Student: Which surface does this nanobody cover on its target, a MerR family transcriptional regulator from Phenylobacterium?
Target: MSASPEFSLTQLSRTYGVTPRAIRHYDDVGLIKPHRNRANRRRLDLAERDRLLFILRLREAGLGLGEISRIVAVGRRHGPSEQLARACDALSDRIVDLECALPPKPASVEAAVSVLKALETEMAA
Starting binder: EVQLVESGGGLVQAGESLRLSCAASGSISRIYFMGWYRQPPGKQREGVAAISSSDHTWYAESVKGRFAISKANAKNTVYLQMNSLRPEDTAVYYCKVYDDRGGYWGQGTQVTVSS

Computed backbone of the complex, before any changes:
């Protein structure tokens, strides 16, 4: 008998630097779908943990939850390749806005470019 | 490596038009940002117009309604149509491109608008 990996909110918070409140909020707005264990505590399986990490990468690049929700919805309807392509387009749009902002925000541009490079590598694999 | 080739600069009179081109060539990956900047005499370089991979655009307030950015993806080329030119548009114009490896600048092309 094998055990499926499950992750508590405390565990995810400690490992990835996200607050349990933020994870609960992502659940409340439908971005992730934890299950409940016997103690009625939220648990993420491996697939939902990976979805959380994807959300956190886009948040790091400065995308808002509304934009992220639309990207995730594309993934549910059209699959992971289309989700990645839509995320890259959203990051491209954000880079335009940041590059041209007054005052300039070079660190924010670097963050968005870094996430975009990582997603393009995944898409090419 | 990526090479940017700018063209279309020159000397014109106020009220006239110019069209700038910037073609990216070499080992090009997917381009996420194409934009134009300018450096007026004695001033710092400033953004003029930019376009994303999904055709999202940005324009500096001073050029809105007069300048139009466009691209030809098949040619990895960005264009800047500059209409109703004014003496204060005089500057060296630079293109900038981001791909998945980083950002690249063109060499610049001089635009001079006489009154």
């Amino acid at each position: 008998m094998s055990a499926s990996p499950e992750f508590s909110l405390t565990q995810l918070s400690r490992t990835y630097g996200v607050t349990p409140r933020a994870i609960r909020h992502y659940d409340d707005v439908g971005l992730i779908k934890p299950h409940r264990n016997r103690a009625n505590r939220r648990r993420l399986d491996l697939a939902e943990r990976d979805r959380l990490l994807f959300i956190l990468r886009l948040r790091e690049a400065g995308l808002g939850l509304g934009e992220i929700s639309r990207i995730v919805a594309v993934g549910r309807r059209h699959g992971p390749s289309e989700q990645l392509a839509r995320a890259c387009d959203a990051l491209s749009d954000r880079i335009v806005d940041l590059e041209c902002a007054l005052p300039p925000k070079p660190a924010s541009v670097e963050a968005a470019v870094s996430v975009l490079k990582a997603l393009e590598t995944e898409m090419a694999a | 490596e990526v090479q940017l080739v700018e063209s279309g600069g020159g000397l014109v009179q106020a009220g006239e038009s110019l069209r700038l081109s910037c073609a990216a060539s070499g080992s090009i990956s997917r381009i996420y940002f194409m934009g134009w900047y300018r450096q007026p005499p004695g001033k710092q370089r400033e953004g003029v117009a930019a376009i994303s991979s999904s055709d999202h655009t940005w324009y500096a307030e001073s050029v809105k309604g007069r300048f139009a950015i466009s691209k030809a993806n098949a040619k990895n080329t960005v264009y800047l149509q500059m209409n109703s030119l004014r003496p204060e548009d005089t500057a060296v114009y630079y293109c900038k491109v981001y791909d998945d490896r980083g950002g690249y600048w063109g060499q610049g092309t001089q635009v001079t608008v006489s009154s």

Tutor: A mostly helical face, where the target's hydrophobic I95, V96 and L116 lie among acidic D89, D93, D97, E99 and E120. All structures here, and all verdicts on whether binding rises, falls or holds, are computed rather than measured.

Student: Is complex formation favoured or disfavoured by the binder edits A50I, S52K and W58F?

Tutor: Strongly disfavoured, the prediction says. In CDR2, A50 lies against target V96, S52 hydrogen-bonds to target D93, and W58 covers target C100. This candidate has no reliable pose, so the responsible edit is unclear.

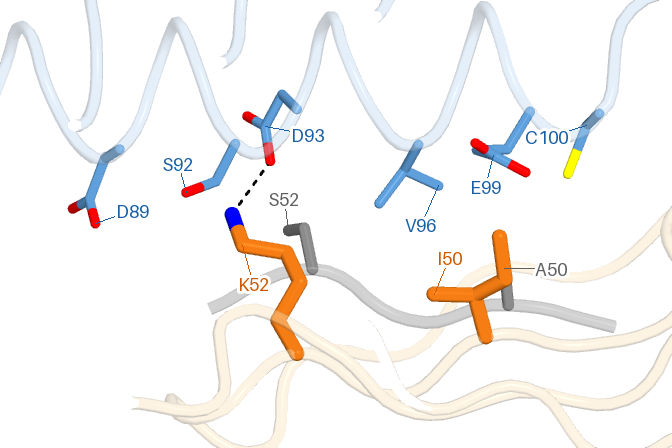
S52K and A50I near target S92, D93 and V96, with old side chains gray, new ones orange and target residues blue. Only one of the repeated predictions is pictured each time, with dashes for its possible hydrogen bonds; a bond that most other predictions lack is treated as absent in the text.

Student: After R30T, does it bind more or less avidly?

Tutor: Less avidly, as modelled. R30 in CDR1 forms a salt bridge with target E120, while the short, neutral threonine finds no lasting partner. Binder Y98 also leaves target I95.

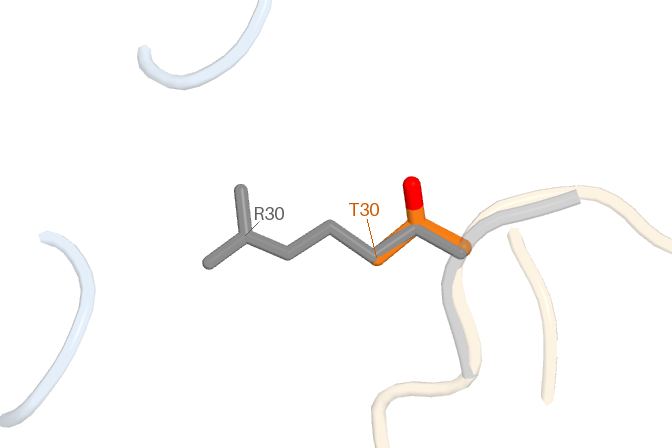
R30T, with the old binder laid onto the new pose and no target residue near enough to draw.

Student: Hypothetically, would R101K make it better or worse at binding?

Tutor: Neither, by prediction. Lysine keeps the charge but loses this CDR3 position's backbone hydrogen bond to target K117, which therefore seems dispensable. The parent stays.

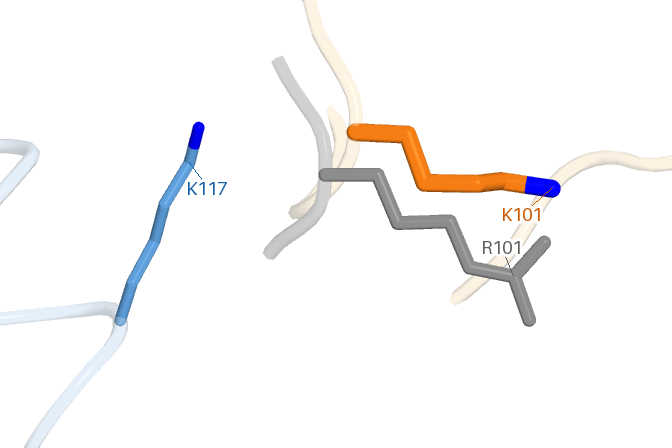
R101K beside target K117.

Student: Is binding worse or better with R30T and D100T together?

Tutor: Predicted better, and this becomes the parent. T30 now hydrogen-bonds to target E120, and CDR3's T100 rests against target K117, which aspartate only grazed. Since R30T alone hurts, D100T appears to make the difference, perhaps through closer packing.

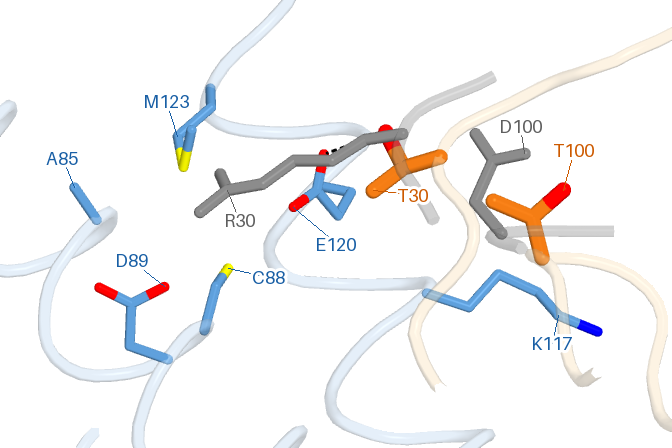
D100T and R30T with target K117 and E120.

Student: Would an F33V variant lose grip on the target?

Tutor: Yes, its modelled grip loosens. The CDR1 ring spans target I95, V96 and E99; valine touches S92 but no longer reaches E99. Binder T30, Y32 and S53 also lose hydrogen bonds, suggesting that the ring helps seat both CDR1 and CDR2.

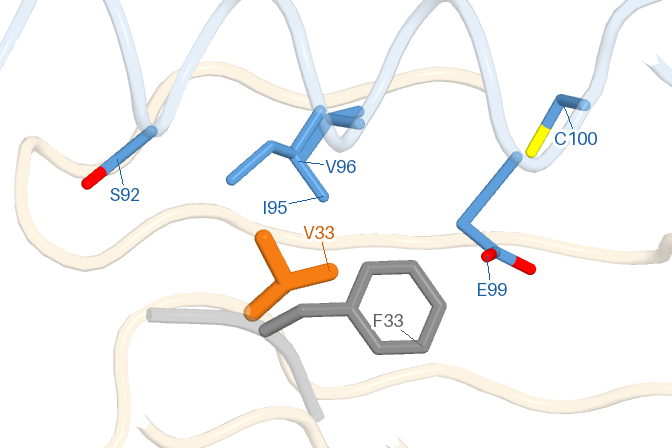
F33V against target S92, I95, V96 and E99.

Student: Do A50Y and D99E favour or disfavour complex formation?

Tutor: They heavily disfavour it in the prediction, leaving no credible pose. Binder A50 only skims target V96 and C100, and binder D99 skims target V113. Tyrosine may be too bulky there, but the edits aren't separated.

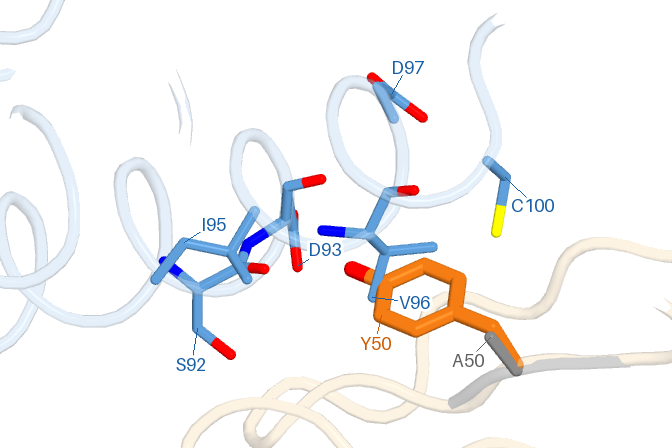
A50Y near target V96 and C100, with the variant laid onto the earlier pose.

Student: With S53R, is binding more or less avid?

Tutor: Apparently neither; computed binding is about level. In CDR2, arginine gives up serine's side-chain hydrogen bond to target S92 and forms salt bridges with target D89 and E120. Their benefit may be offset by the cost of immobilising a long, well-hydrated side chain.

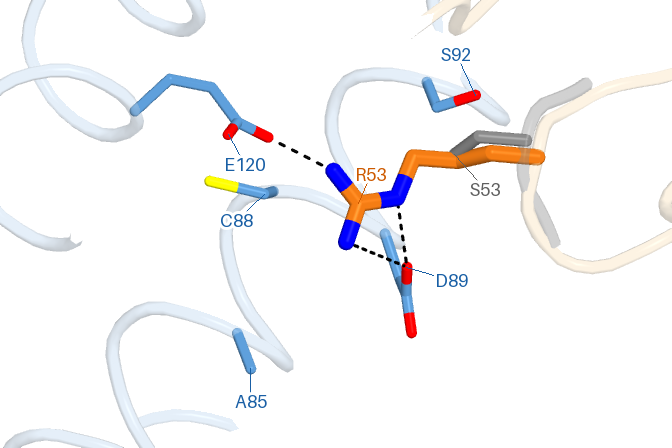
S53R among target D89, S92 and E120.

Student: Would T30K, Y32N and W58V make a better or worse binder?

Tutor: Neither is expected, so the parent stands. K30 swaps target E120 for a salt bridge with D89. N32 keeps tyrosine's contact with target L116 and hydrogen-bonds to E120, and V58 touches target V96 as well as C100. Binder S53 loses its bonds to target S92, so gains and losses may cancel.

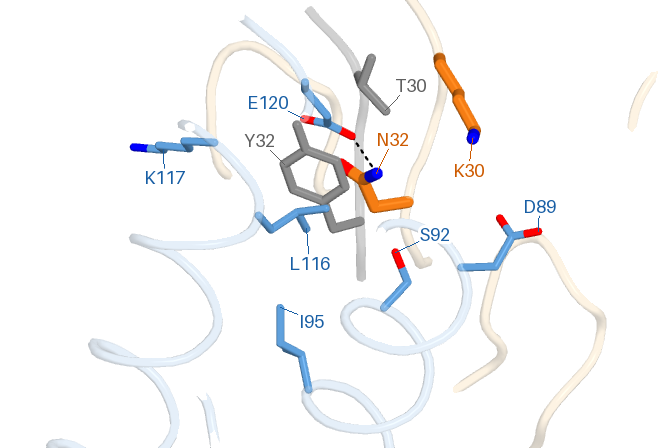
Y32N and T30K near target D89, L116 and E120.

Student: Is binding worse or better with Y32L and A50G?

Tutor: Worse, in the model, and the pose changes. Y32 lies along target S92, L116 and E120, whereas leucine meets V113 and K117. Glycine gives up alanine's faint touch on target V96 and C100. Either edit could unseat the binder.

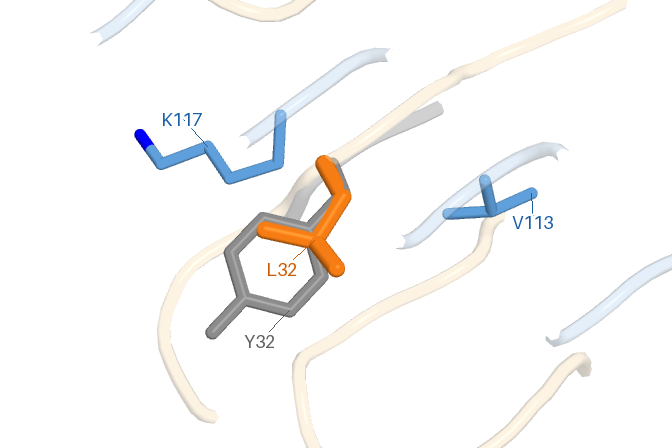
Y32L near target V113 and K117, with the old binder laid onto the new pose.

Student: Would I51L, S54G and Y98W cost it grip?

Tutor: Yes, a looser grip is predicted. Position 51 hardly meets target V96 either way. In CDR3, W98 keeps tyrosine's hydrogen bond to target E99 and adds contact with E110. But CDR2's G54 lacks serine's hydroxyl and its bond to target D93, a plausible cause, though not an isolated one.

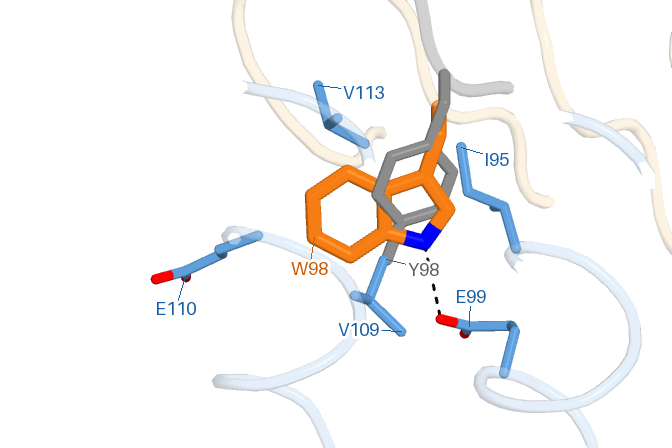
Y98W beside target E99, V109 and E110.

Student: Is the complex favoured or disfavoured by A50I, Y98F and R101E?

Tutor: Favoured, as computed, and all are carried forward. I50 presses against target V96 and E99, where alanine made little contact. F98 loses the hydrogen bond to target E99 and settles on hydrophobic V113. E101 just brushes target K117, whose charge suits glutamate better than arginine. Credit can't yet be divided.

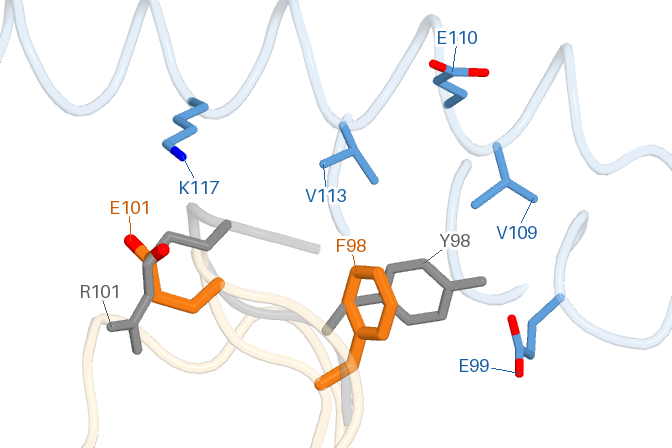
Y98F and R101E near target E99, V113 and K117.

Student: After I50A and E101K, does it bind more or less avidly?

Tutor: Less avidly, the model suggests. Alanine withdraws from target E99 and only grazes V96, while lysine loses the light contact with target K117, which shares its charge.

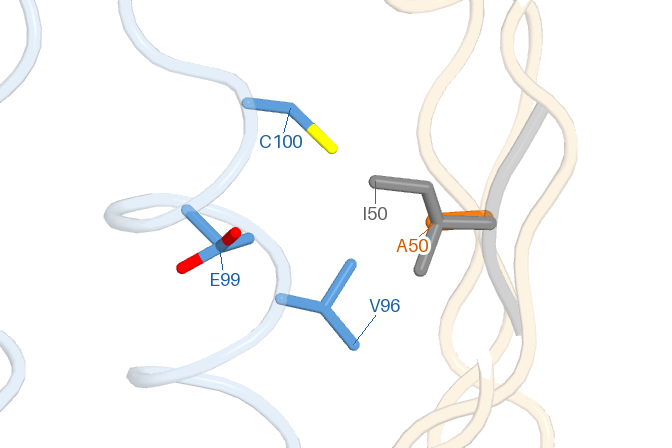
I50A facing target V96, E99 and C100.

Student: Hypothetically, would T30E, Y32F and S53V improve or worsen binding?

Tutor: They would worsen it greatly, by prediction. E30 puts negative charge beside target E120, where threonine was neutral. F32 keeps target L116 but loses E120, and valine cannot make S53's hydrogen bond to target S92. Repulsion and lost polar contacts probably combine.

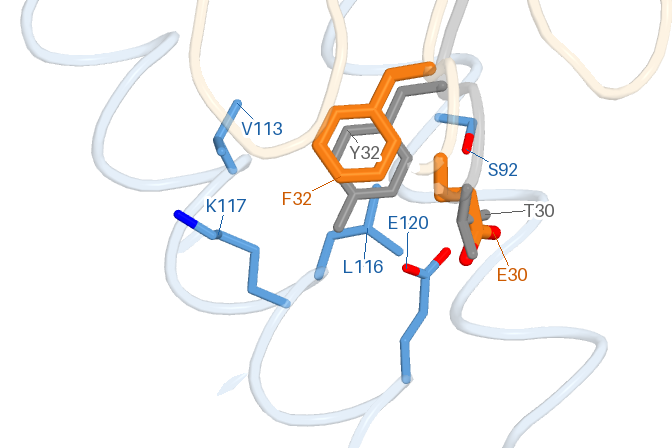
Y32F and T30E near target L116 and E120.

Student: Is binding worse or better with I50A alone?

Tutor: Predicted worse. Close contact with target V96 and E99 goes again, and binder F33 and Y37 lose contact with target I95 and E99 respectively. This isolates position 50: isoleucine seems to fill a space that alanine leaves open.

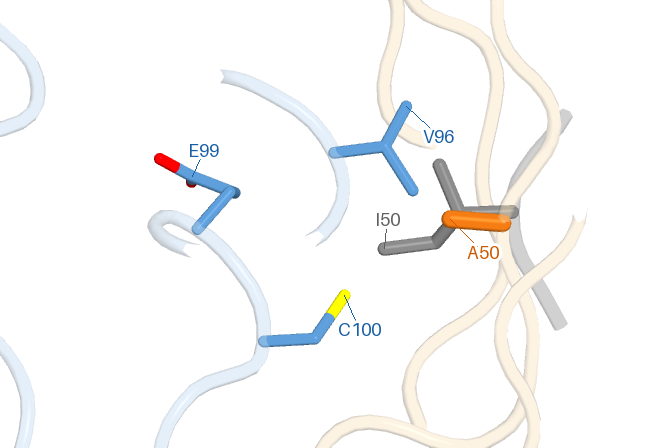
I50A alone, with target V96, E99 and C100.

Student: Would an I50L variant lose grip?

Tutor: No, its computed grip tightens, making it the parent. Leucine meets the same target V96 and E99, so the contacts don't explain the gain. Branching farther from the backbone may simply fit better.

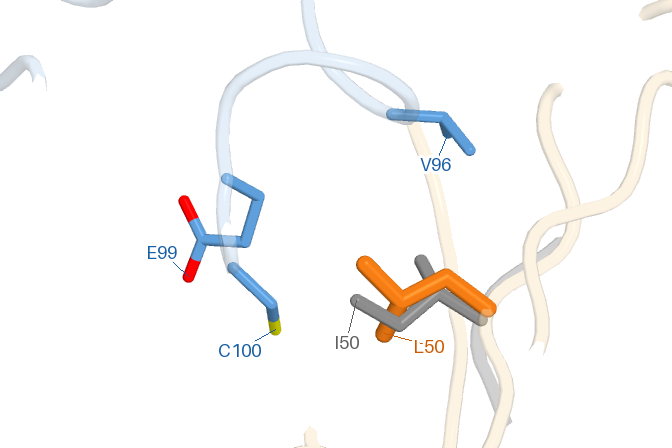
I50L against target V96 and E99.

Student: Is complex formation favoured or disfavoured by F33K and S52Q?

Tutor: Sharply disfavoured, according to the prediction, with no dependable pose. A charge replaces the ring over target I95 and V96, and a longer side chain replaces the serine tucked against target S92, D93 and V96. Both earlier and present replacements of S52 accompany a lost pose, hinting at tight space, though neither comes alone.

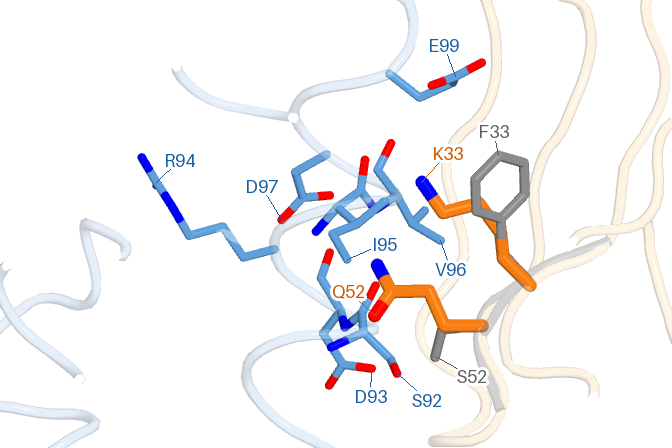
S52Q and F33K near target D93, I95 and V96, with the variant laid onto the earlier pose.

Student: After Y32W, is binding more or less avid?

Tutor: Neither; modelled binding looks about unchanged. Tryptophan keeps tyrosine's contact with target L116 and extends to K117 and E120, yet the extra surface brings no clear benefit. The parent stays.

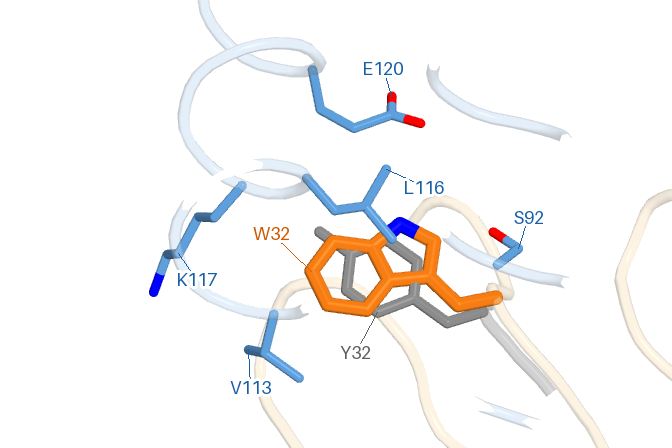
Y32W beside target L116, K117 and E120.

Student: Which design comes out best overall?

Tutor: The one carrying R30T, A50L, Y98F, D100T and R101E. It is predicted to bind far better than the start, with a confidently modelled interface.
Final binder: EVQLVESGGGLVQAGESLRLSCAASGSISTIYFMGWYRQPPGKQREGVALISSSDHTWYAESVKGRFAISKANAKNTVYLQMNSLRPEDTAVYYCKVFDTEGGYWGQGTQVTVSS

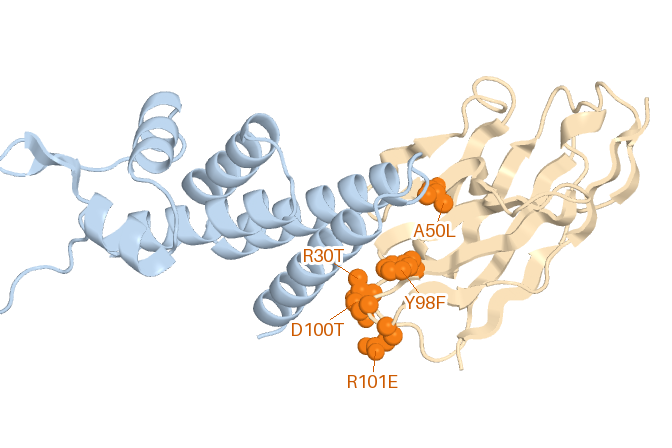
The whole final complex, with the target pale blue, the binder pale orange and side chains differing from the start as orange spheres.

Student: So what does this target want from a binder?

Tutor: The predictions favor hydrophobic cover around target I95 and V96: a ring at binder position 33 and a medium aliphatic side chain at 50, leucine ahead of isoleucine ahead of alanine. Binder Y32, W58 and F98 extend that cover to target L116, C100 and V113, though 32 and 58 tolerate some variation.

Around it, they favor polar partners. Small binder S52 and S54 bond to target D93, S53 to target S92, H56 to target D97, and Y37 and K96 to target E99. Threonine appears preferable to aspartate at binder position 100.

They argue against shrinking F33 and, less certainly because those edits come in groups, against charge at 33, tyrosine at 50, long side chains at 52, stripping the CDR2 hydroxyls, or placing an acid beside target E120. Extra salt bridges or larger rings at the rim do not by themselves promise better predicted binding.